Substitutions in a minibinder against a PadR domain

The target is the transcription regulator PadR N-terminal domain-containing protein from Candidatus Solincola.

Target sequence: MPHGFGADWAQGRGVLKRLLGPAILLLLAEKPQHGYELMGKLKEMGVTQGRDPSVLYRFLRYLERSGMAESTLDDSGSGPARKVYNLTPDGMDMLDMWAANLEEFSSLLEQFKKRYQNLEGEKE

Starting binder sequence: DDDDDDDDDILEFLEFLIEAIDKKKSKSIRKKALELLRKILKRLGGDDPRFRFMRAYVRSKRNQ

A model of the two together, with the target as the first chain:
Amino acid sequence: MPHGFGADWAQGRGVLKRLLGPAILLLLAEKPQHGYELMGKLKEMGVTQGRDPSVLYRFLRYLERSGMAESTLDDSGSGPARKVYNLTPDGMDMLDMWAANLEEFSSLLEQFKKRYQNLEGEKE
Amino acid sequence: DDDDDDDDDILEFLEFLIEAIDKKKSKSIRKKALELLRKILKRLGGDDPRFRFMRAYVRSKRNQ
Repeated sequence: MPHGFGADWAQGRGVLKRLLGPAILLLLAEKPQHGYELMGKLKEMGVTQGRDPSVLYRFLRYLERSGMAESTLDDSGSGPARKVYNLTPDGMDMLDMWAANLEEFSSLLEQFKKRYQNLEGEKE
Repeated sequence: DDDDDDDDDILEFLEFLIEAIDKKKSKSIRKKALELLRKILKRLGGDDPRFRFMRAYVRSKRNQ
């Protein structure tokens, strides 16, 4: 409906907000990482969209509580001990399901783009 | 500035599992997504009001 869906779509907020969780899962699947490393990479990917770092740590807390991620303390450095997060098998399954949905969505987007590019005279 | 939007991000993230369950192309993906969602809801606590819709959804799909 125009109030909720249309406004988010037009500004891109709904799409980009939906990418934060999957991006965290993807980065953790690549290697175990500290929260601060995740924040840096998420900023480079462009998925943070100016959101407060507390959003990342809240997301990590939910992933841990839901069993999709787990953490261990890393005190091998000279500073304070920090959590290292890694993906659990359930977290990997969730990432796999997101990736399967992404493939279907990507095909639809490609079709949409090709059909739009075939239109002539409609360049607004 | 809405801090409630951050909690909504968690709920929207889990909606991908619901979308996988509702797609009619693969029964194996739907069953795996439903089982994962069930595990998540159990671990987060069965009474959390934010997940009431998801708990009802999982219950409705148990016999399918």

All structures and outcomes here come from computational prediction, and no binding was measured.

The first step was K32Y, in the binder's second helix, where the lysine lay against target D93 and M97 and formed a salt bridge with D93. Predicted binding was much weaker, and the starting sequence remained the working design. The variant could not be placed reliably on the target. Tyrosine cannot pair charges with an aspartate, and its rigid ring may also have fitted poorly.

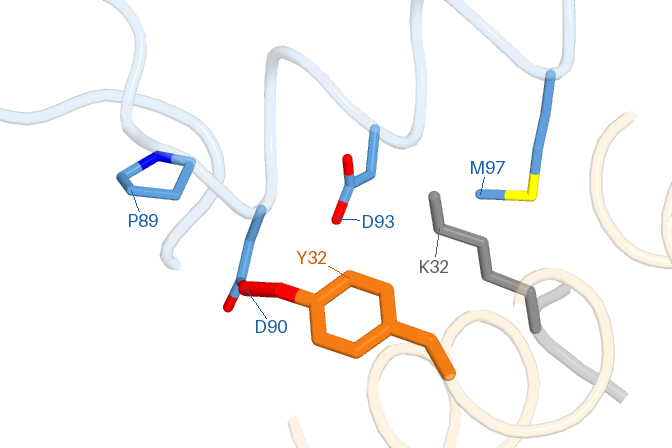
K32Y near target D90, D93 and M97, with the old side chain gray, the new one orange and target residues blue. Dashes in these pictures mark polar contacts in a single prediction; the text counts only contacts that most of the models share.

Next came A20G, at a first-helix alanine with no consistent target contact. It was predicted to be harmless but brought no gain, so alanine stayed. The glycine grazed target N101, and binder K32 no longer rested against D93. The methyl group apparently contributed little.

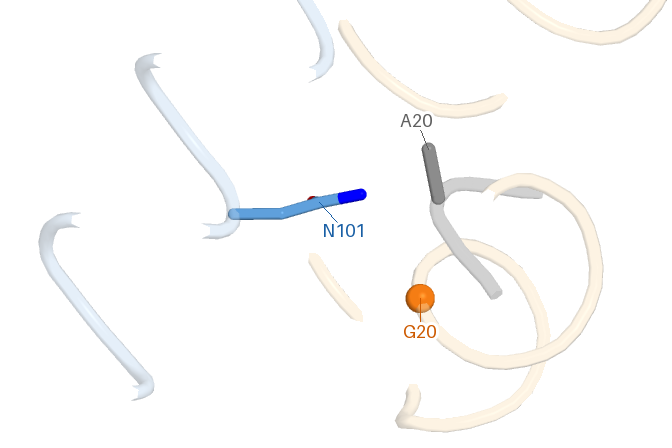
A20G beside target N101.

A33V enlarged a second-helix alanine that sat against target M97. The variant underperformed in silico and was dropped. Its placement was too uncertain to read contacts from, but a branched side chain may have crowded the methionine, and valine also suits a helix less well.

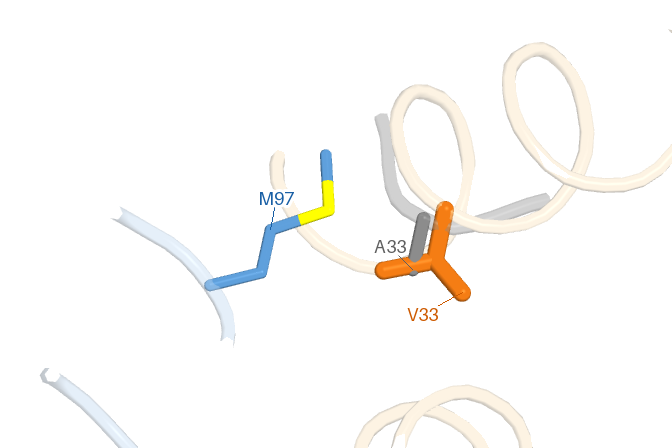
A33V beside target M97.

K23G removed a lysine at the end of the first helix that only brushed target N101 and E104. Predicted binding was stronger, and this became the working design. The glycine made no lasting contact, and binder F13 lost touch with M68, so the contacts do not explain the gain. Glycine may have eased the turn out of the helix.

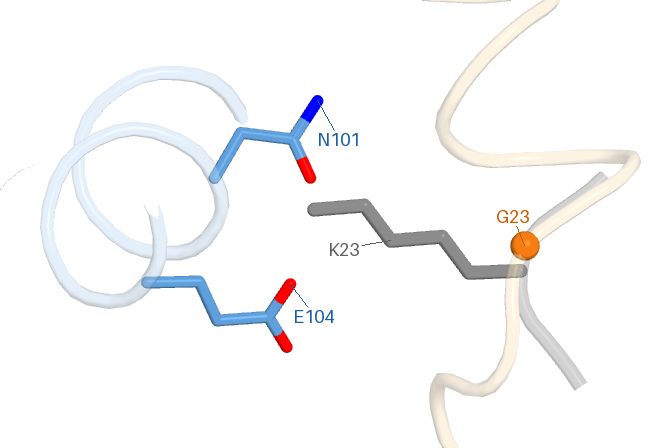
K23G with target N101 and E104.

I40N put a polar amide in the second helix, where isoleucine lay against target S66 and M68. The substitution was predicted to be harmful and was not kept. Asparagine still touched M68 and hydrogen-bonded to Y62, but it left S66, and binder R50 lost its own bond to Y62. The new bond probably did not make up for the isoleucine's close nonpolar fit.

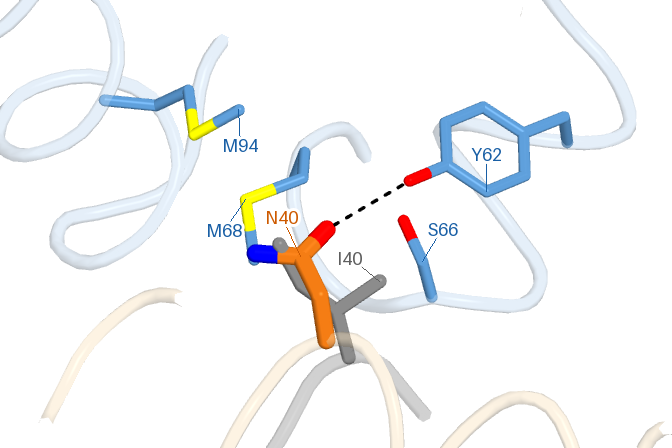
I40N among target Y62, S66, M68 and M94.

F13Y added a hydroxyl to a first-helix ring nestled among target G21, P22, L25, F59, L63 and M94. Predicted binding was about the same, and phenylalanine was retained. The binder shifted, with the tyrosine now against F59, Y62, L63 and S66 and hydrogen-bonded to S66, while binder D9 traded its salt bridge with R51 for one with R58. The hydroxyl seems to have found a polar partner at the cost of the original pocket.

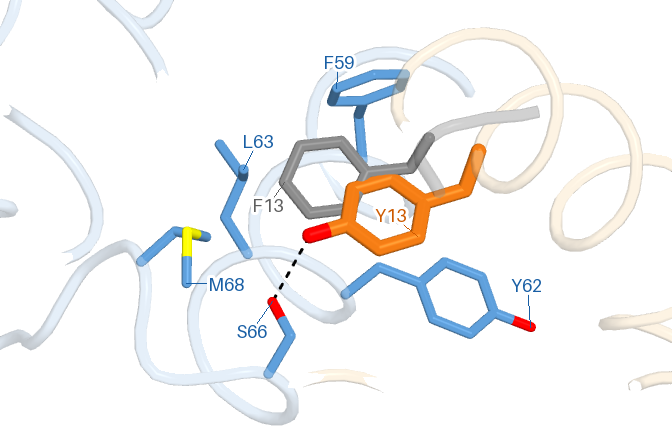
F13Y with target F59, Y62, L63, S66 and M68, the earlier binder superposed on the variant's pose.

K39R exchanged one positive residue for another in the second helix, where the lysine formed a salt bridge with target D90. This variant outperformed the working design in silico and replaced it. Arginine kept the bridge, and its broad guanidinium group may have engaged the carboxylate better. Elsewhere, binder E12 settled against R18, and F13 regained M68 while leaving L63.

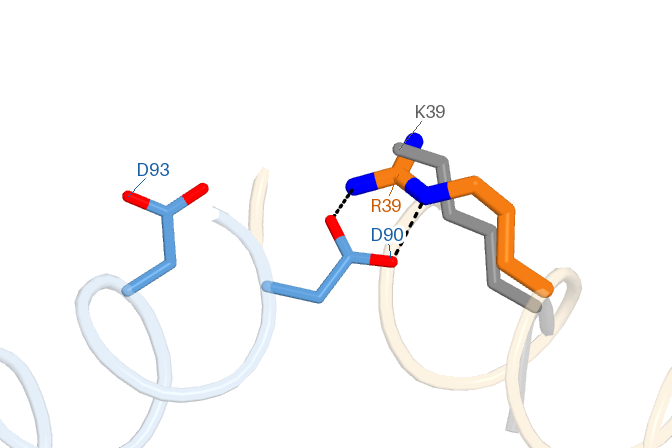
K39R with target D90 and D93.

F51V shrank a third-helix phenylalanine that made only glancing contact with target Y62. The result was expected to be a weaker binder and was set aside. Valine had no regular contact with the target, and the hydrogen bond from binder R50 to Y62 disappeared. The ring may have helped hold this part of the binder in position.

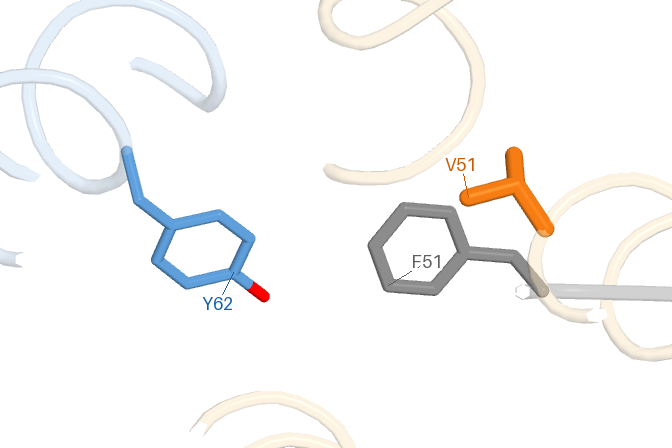
F51V near target Y62.

L17Q made a first-helix position polar where leucine had rested on target M94. It was predicted to be helpful and was carried forward. Glutamine lay along M94, M97 and W98 and hydrogen-bonded to N101. It likely suited this mixed surface because its methylenes could cover nonpolar residues while its amide reached a polar one.

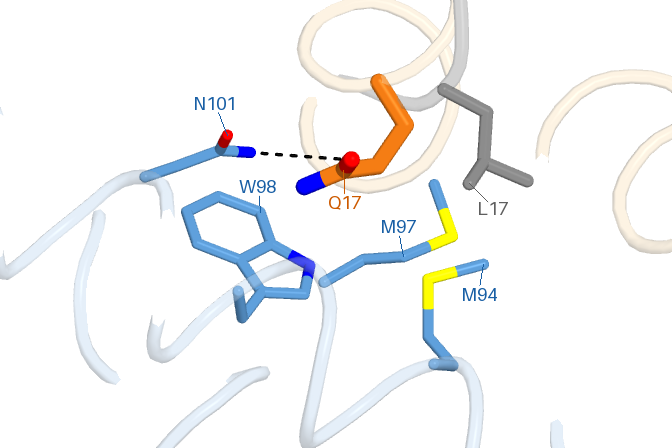
L17Q with target M94, M97, W98 and N101.

I40L swapped the isoleucine against target S66 and M68 for its isomer. Predicted binding was far weaker, so isoleucine stayed. Leucine touched the same residues, leaving no obvious cause in the contacts. Together with the asparagine result, this suggested that the site depended on isoleucine's particular shape, and that hydrophobicity alone was not enough.

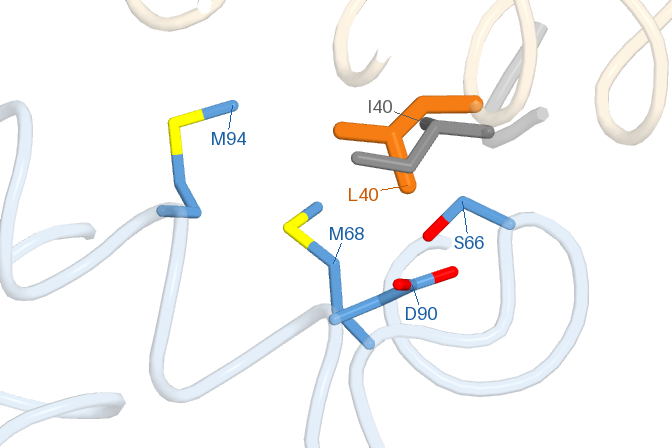
I40L among target S66, M68, D90 and M94.

I10M lengthened a first-helix side chain lying against target F59 and Y62. It made no real difference in silico and was not adopted. Methionine kept those partners and extended to L63 and M68, while binder F13 lost G21 and M68. The longer chain may simply have taken over surface from its neighbour.

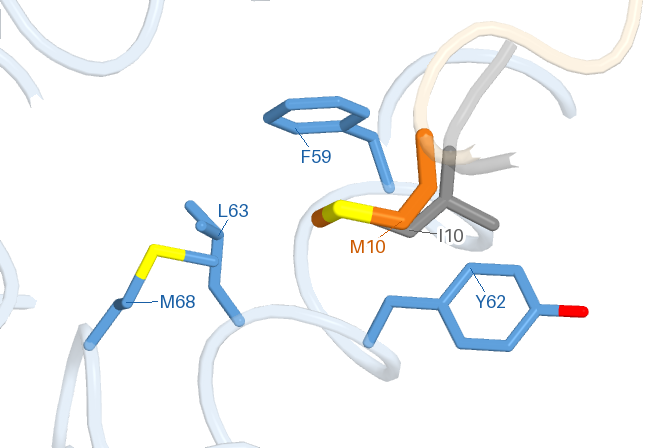
I10M with target F59, Y62, L63 and M68.

R43S shortened a second-helix arginine that leaned on target S66, hydrogen-bonded to its backbone and formed a salt bridge with D90. The substitution was predicted to be very harmful and was discarded. No dependable binding arrangement emerged, presumably because serine had neither the reach nor the charge to link those sites.

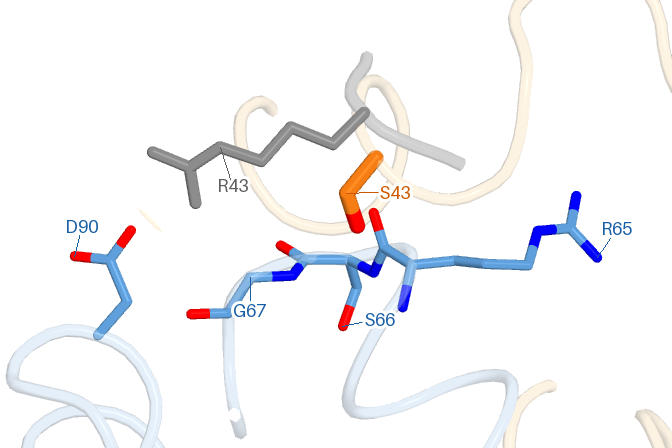
R43S with target R65, S66, G67 and D90, the variant superposed on the earlier design's pose.

Q17G removed the glutamine that spanned target M94, M97 and W98 and bonded to N101. This was expected to be a much weaker binder, and glutamine was kept. Glycine only skimmed M97 and W98, and new salt bridges elsewhere did not compensate. Losing the side chain probably left that surface uncovered and loosened the helix as well.

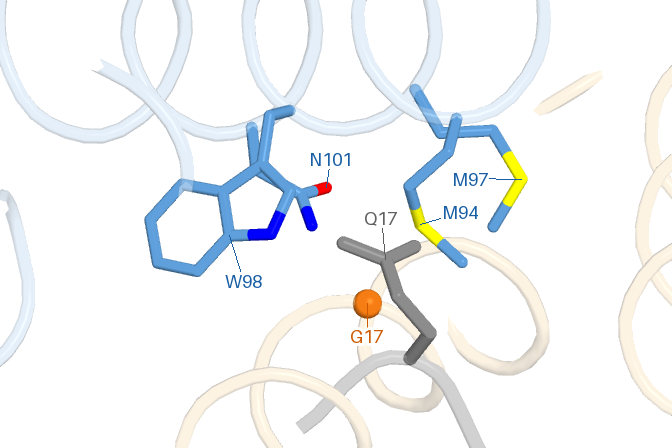
Q17G with target M94, M97, W98 and N101.

L37V trimmed a second-helix leucine that just reached target M94. The variant underperformed badly in silico and went no further. Valine made no persistent target contact, but so small a loss hardly explains the result. The leucine may have mattered mainly for packing within the binder.

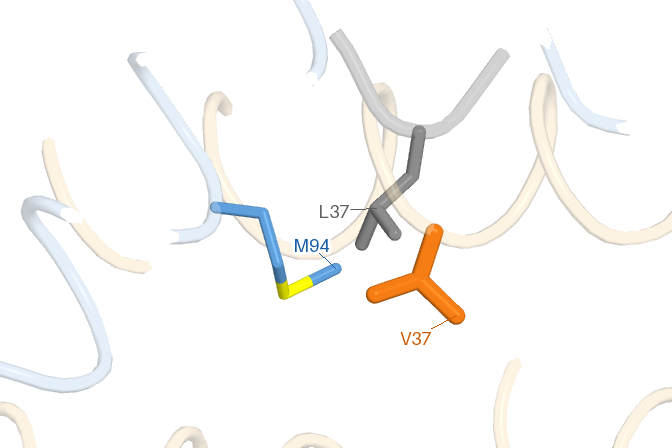
L37V near target M94.

The next step combined E15Q and F16V in the first helix. The glutamate had no stable target contact, while the phenylalanine lay against target W98 and N101. Predicted binding was stronger, and both substitutions entered the working design. Q15 remained free of the target, and V16 kept W98 but left N101. Less bulk beside the tryptophan or one less negative charge could have helped, but neither was tested alone.

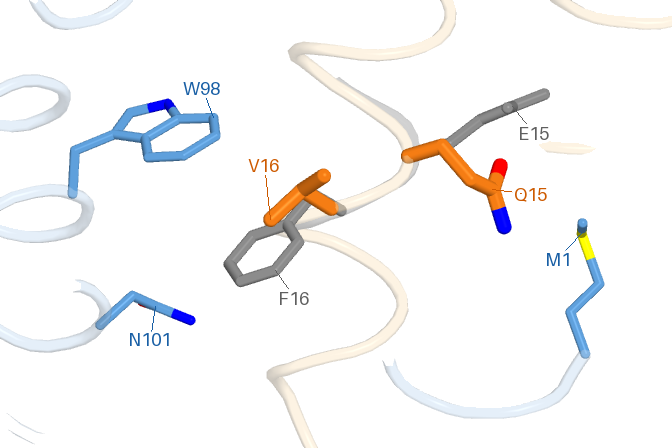
E15Q and F16V with target M1, W98 and N101.

R50L replaced a third-helix arginine that had bonded to target Y62 in earlier designs but by now had no regular partner there. The prediction was for much weaker binding, so arginine remained. The variant could not be positioned with any certainty. Interface contacts do not account for this, though the arginine may have supported the binder's own fold.

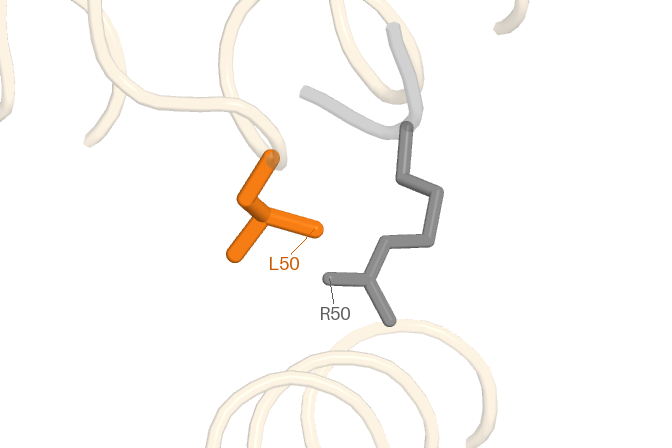
R50L, with the variant superposed on the earlier design's pose and no target residue near enough to draw.

K24I placed a branched hydrophobic residue in the loop after the first helix, where lysine lightly touched target M97 and N101. It was predicted to be strongly harmful and was not carried forward. Isoleucine settled against N101 and the binder shifted, with D7 losing its hydrogen bond to Y62 and both D9 and I10 leaving F59. A local contact seems to have been gained at the expense of the far end of the helix.

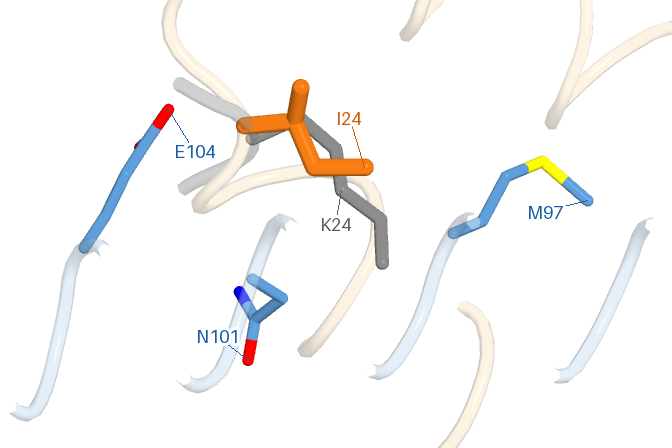
K24I with target M97, N101 and E104, the earlier binder superposed on the variant's pose.

The best design overall carried E15Q, F16V, L17Q, K23G and K39R. It was expected to be a much stronger binder than the starting design, and its interface was modelled with confidence.

Final binder sequence: DDDDDDDDDILEFLQVQIEAIDGKKSKSIRKKALELLRRILKRLGGDDPRFRFMRAYVRSKRNQ

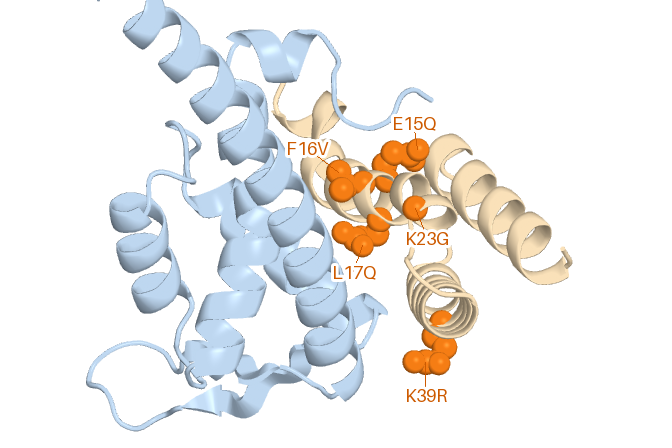
The final complex, with the target pale blue, the binder pale orange and side chains that differ from the start as orange spheres.

For this target, the predictions favored a largely nonpolar centre supplied by the binder's first two helices. Binder F13 filled the pocket around target P22, L25, F59, M68 and M94, and I10 covered F59 and Y62. Tyrosine and methionine, respectively, were tolerated at those positions without gain. Position 17 did best with glutamine along M94, M97 and W98, although its bond to N101 was not evident in the final model, and valine sufficed at 16 alongside Q15. In the second helix, the preference was for a small alanine at 33 against M97 and specifically isoleucine at 40 against S66 and M68, flanked by L36 and L44.

Around that centre, the models favored complementary charges. Binder R39 and R43 paired with target D90, with R43 also holding the S66 backbone. Binder D6, D9 and E12 met target R58, R51 and R18, though those acidic positions were never varied. The predictions argued against stripping the side chain from 17 or shortening 43, enlarging 33, reshaping 40, or putting tyrosine at 32 or isoleucine at 24. They also favored keeping L37, R50 and F51, which had little target contact when substituted yet were costly to replace, whereas K23 was better exchanged for glycine.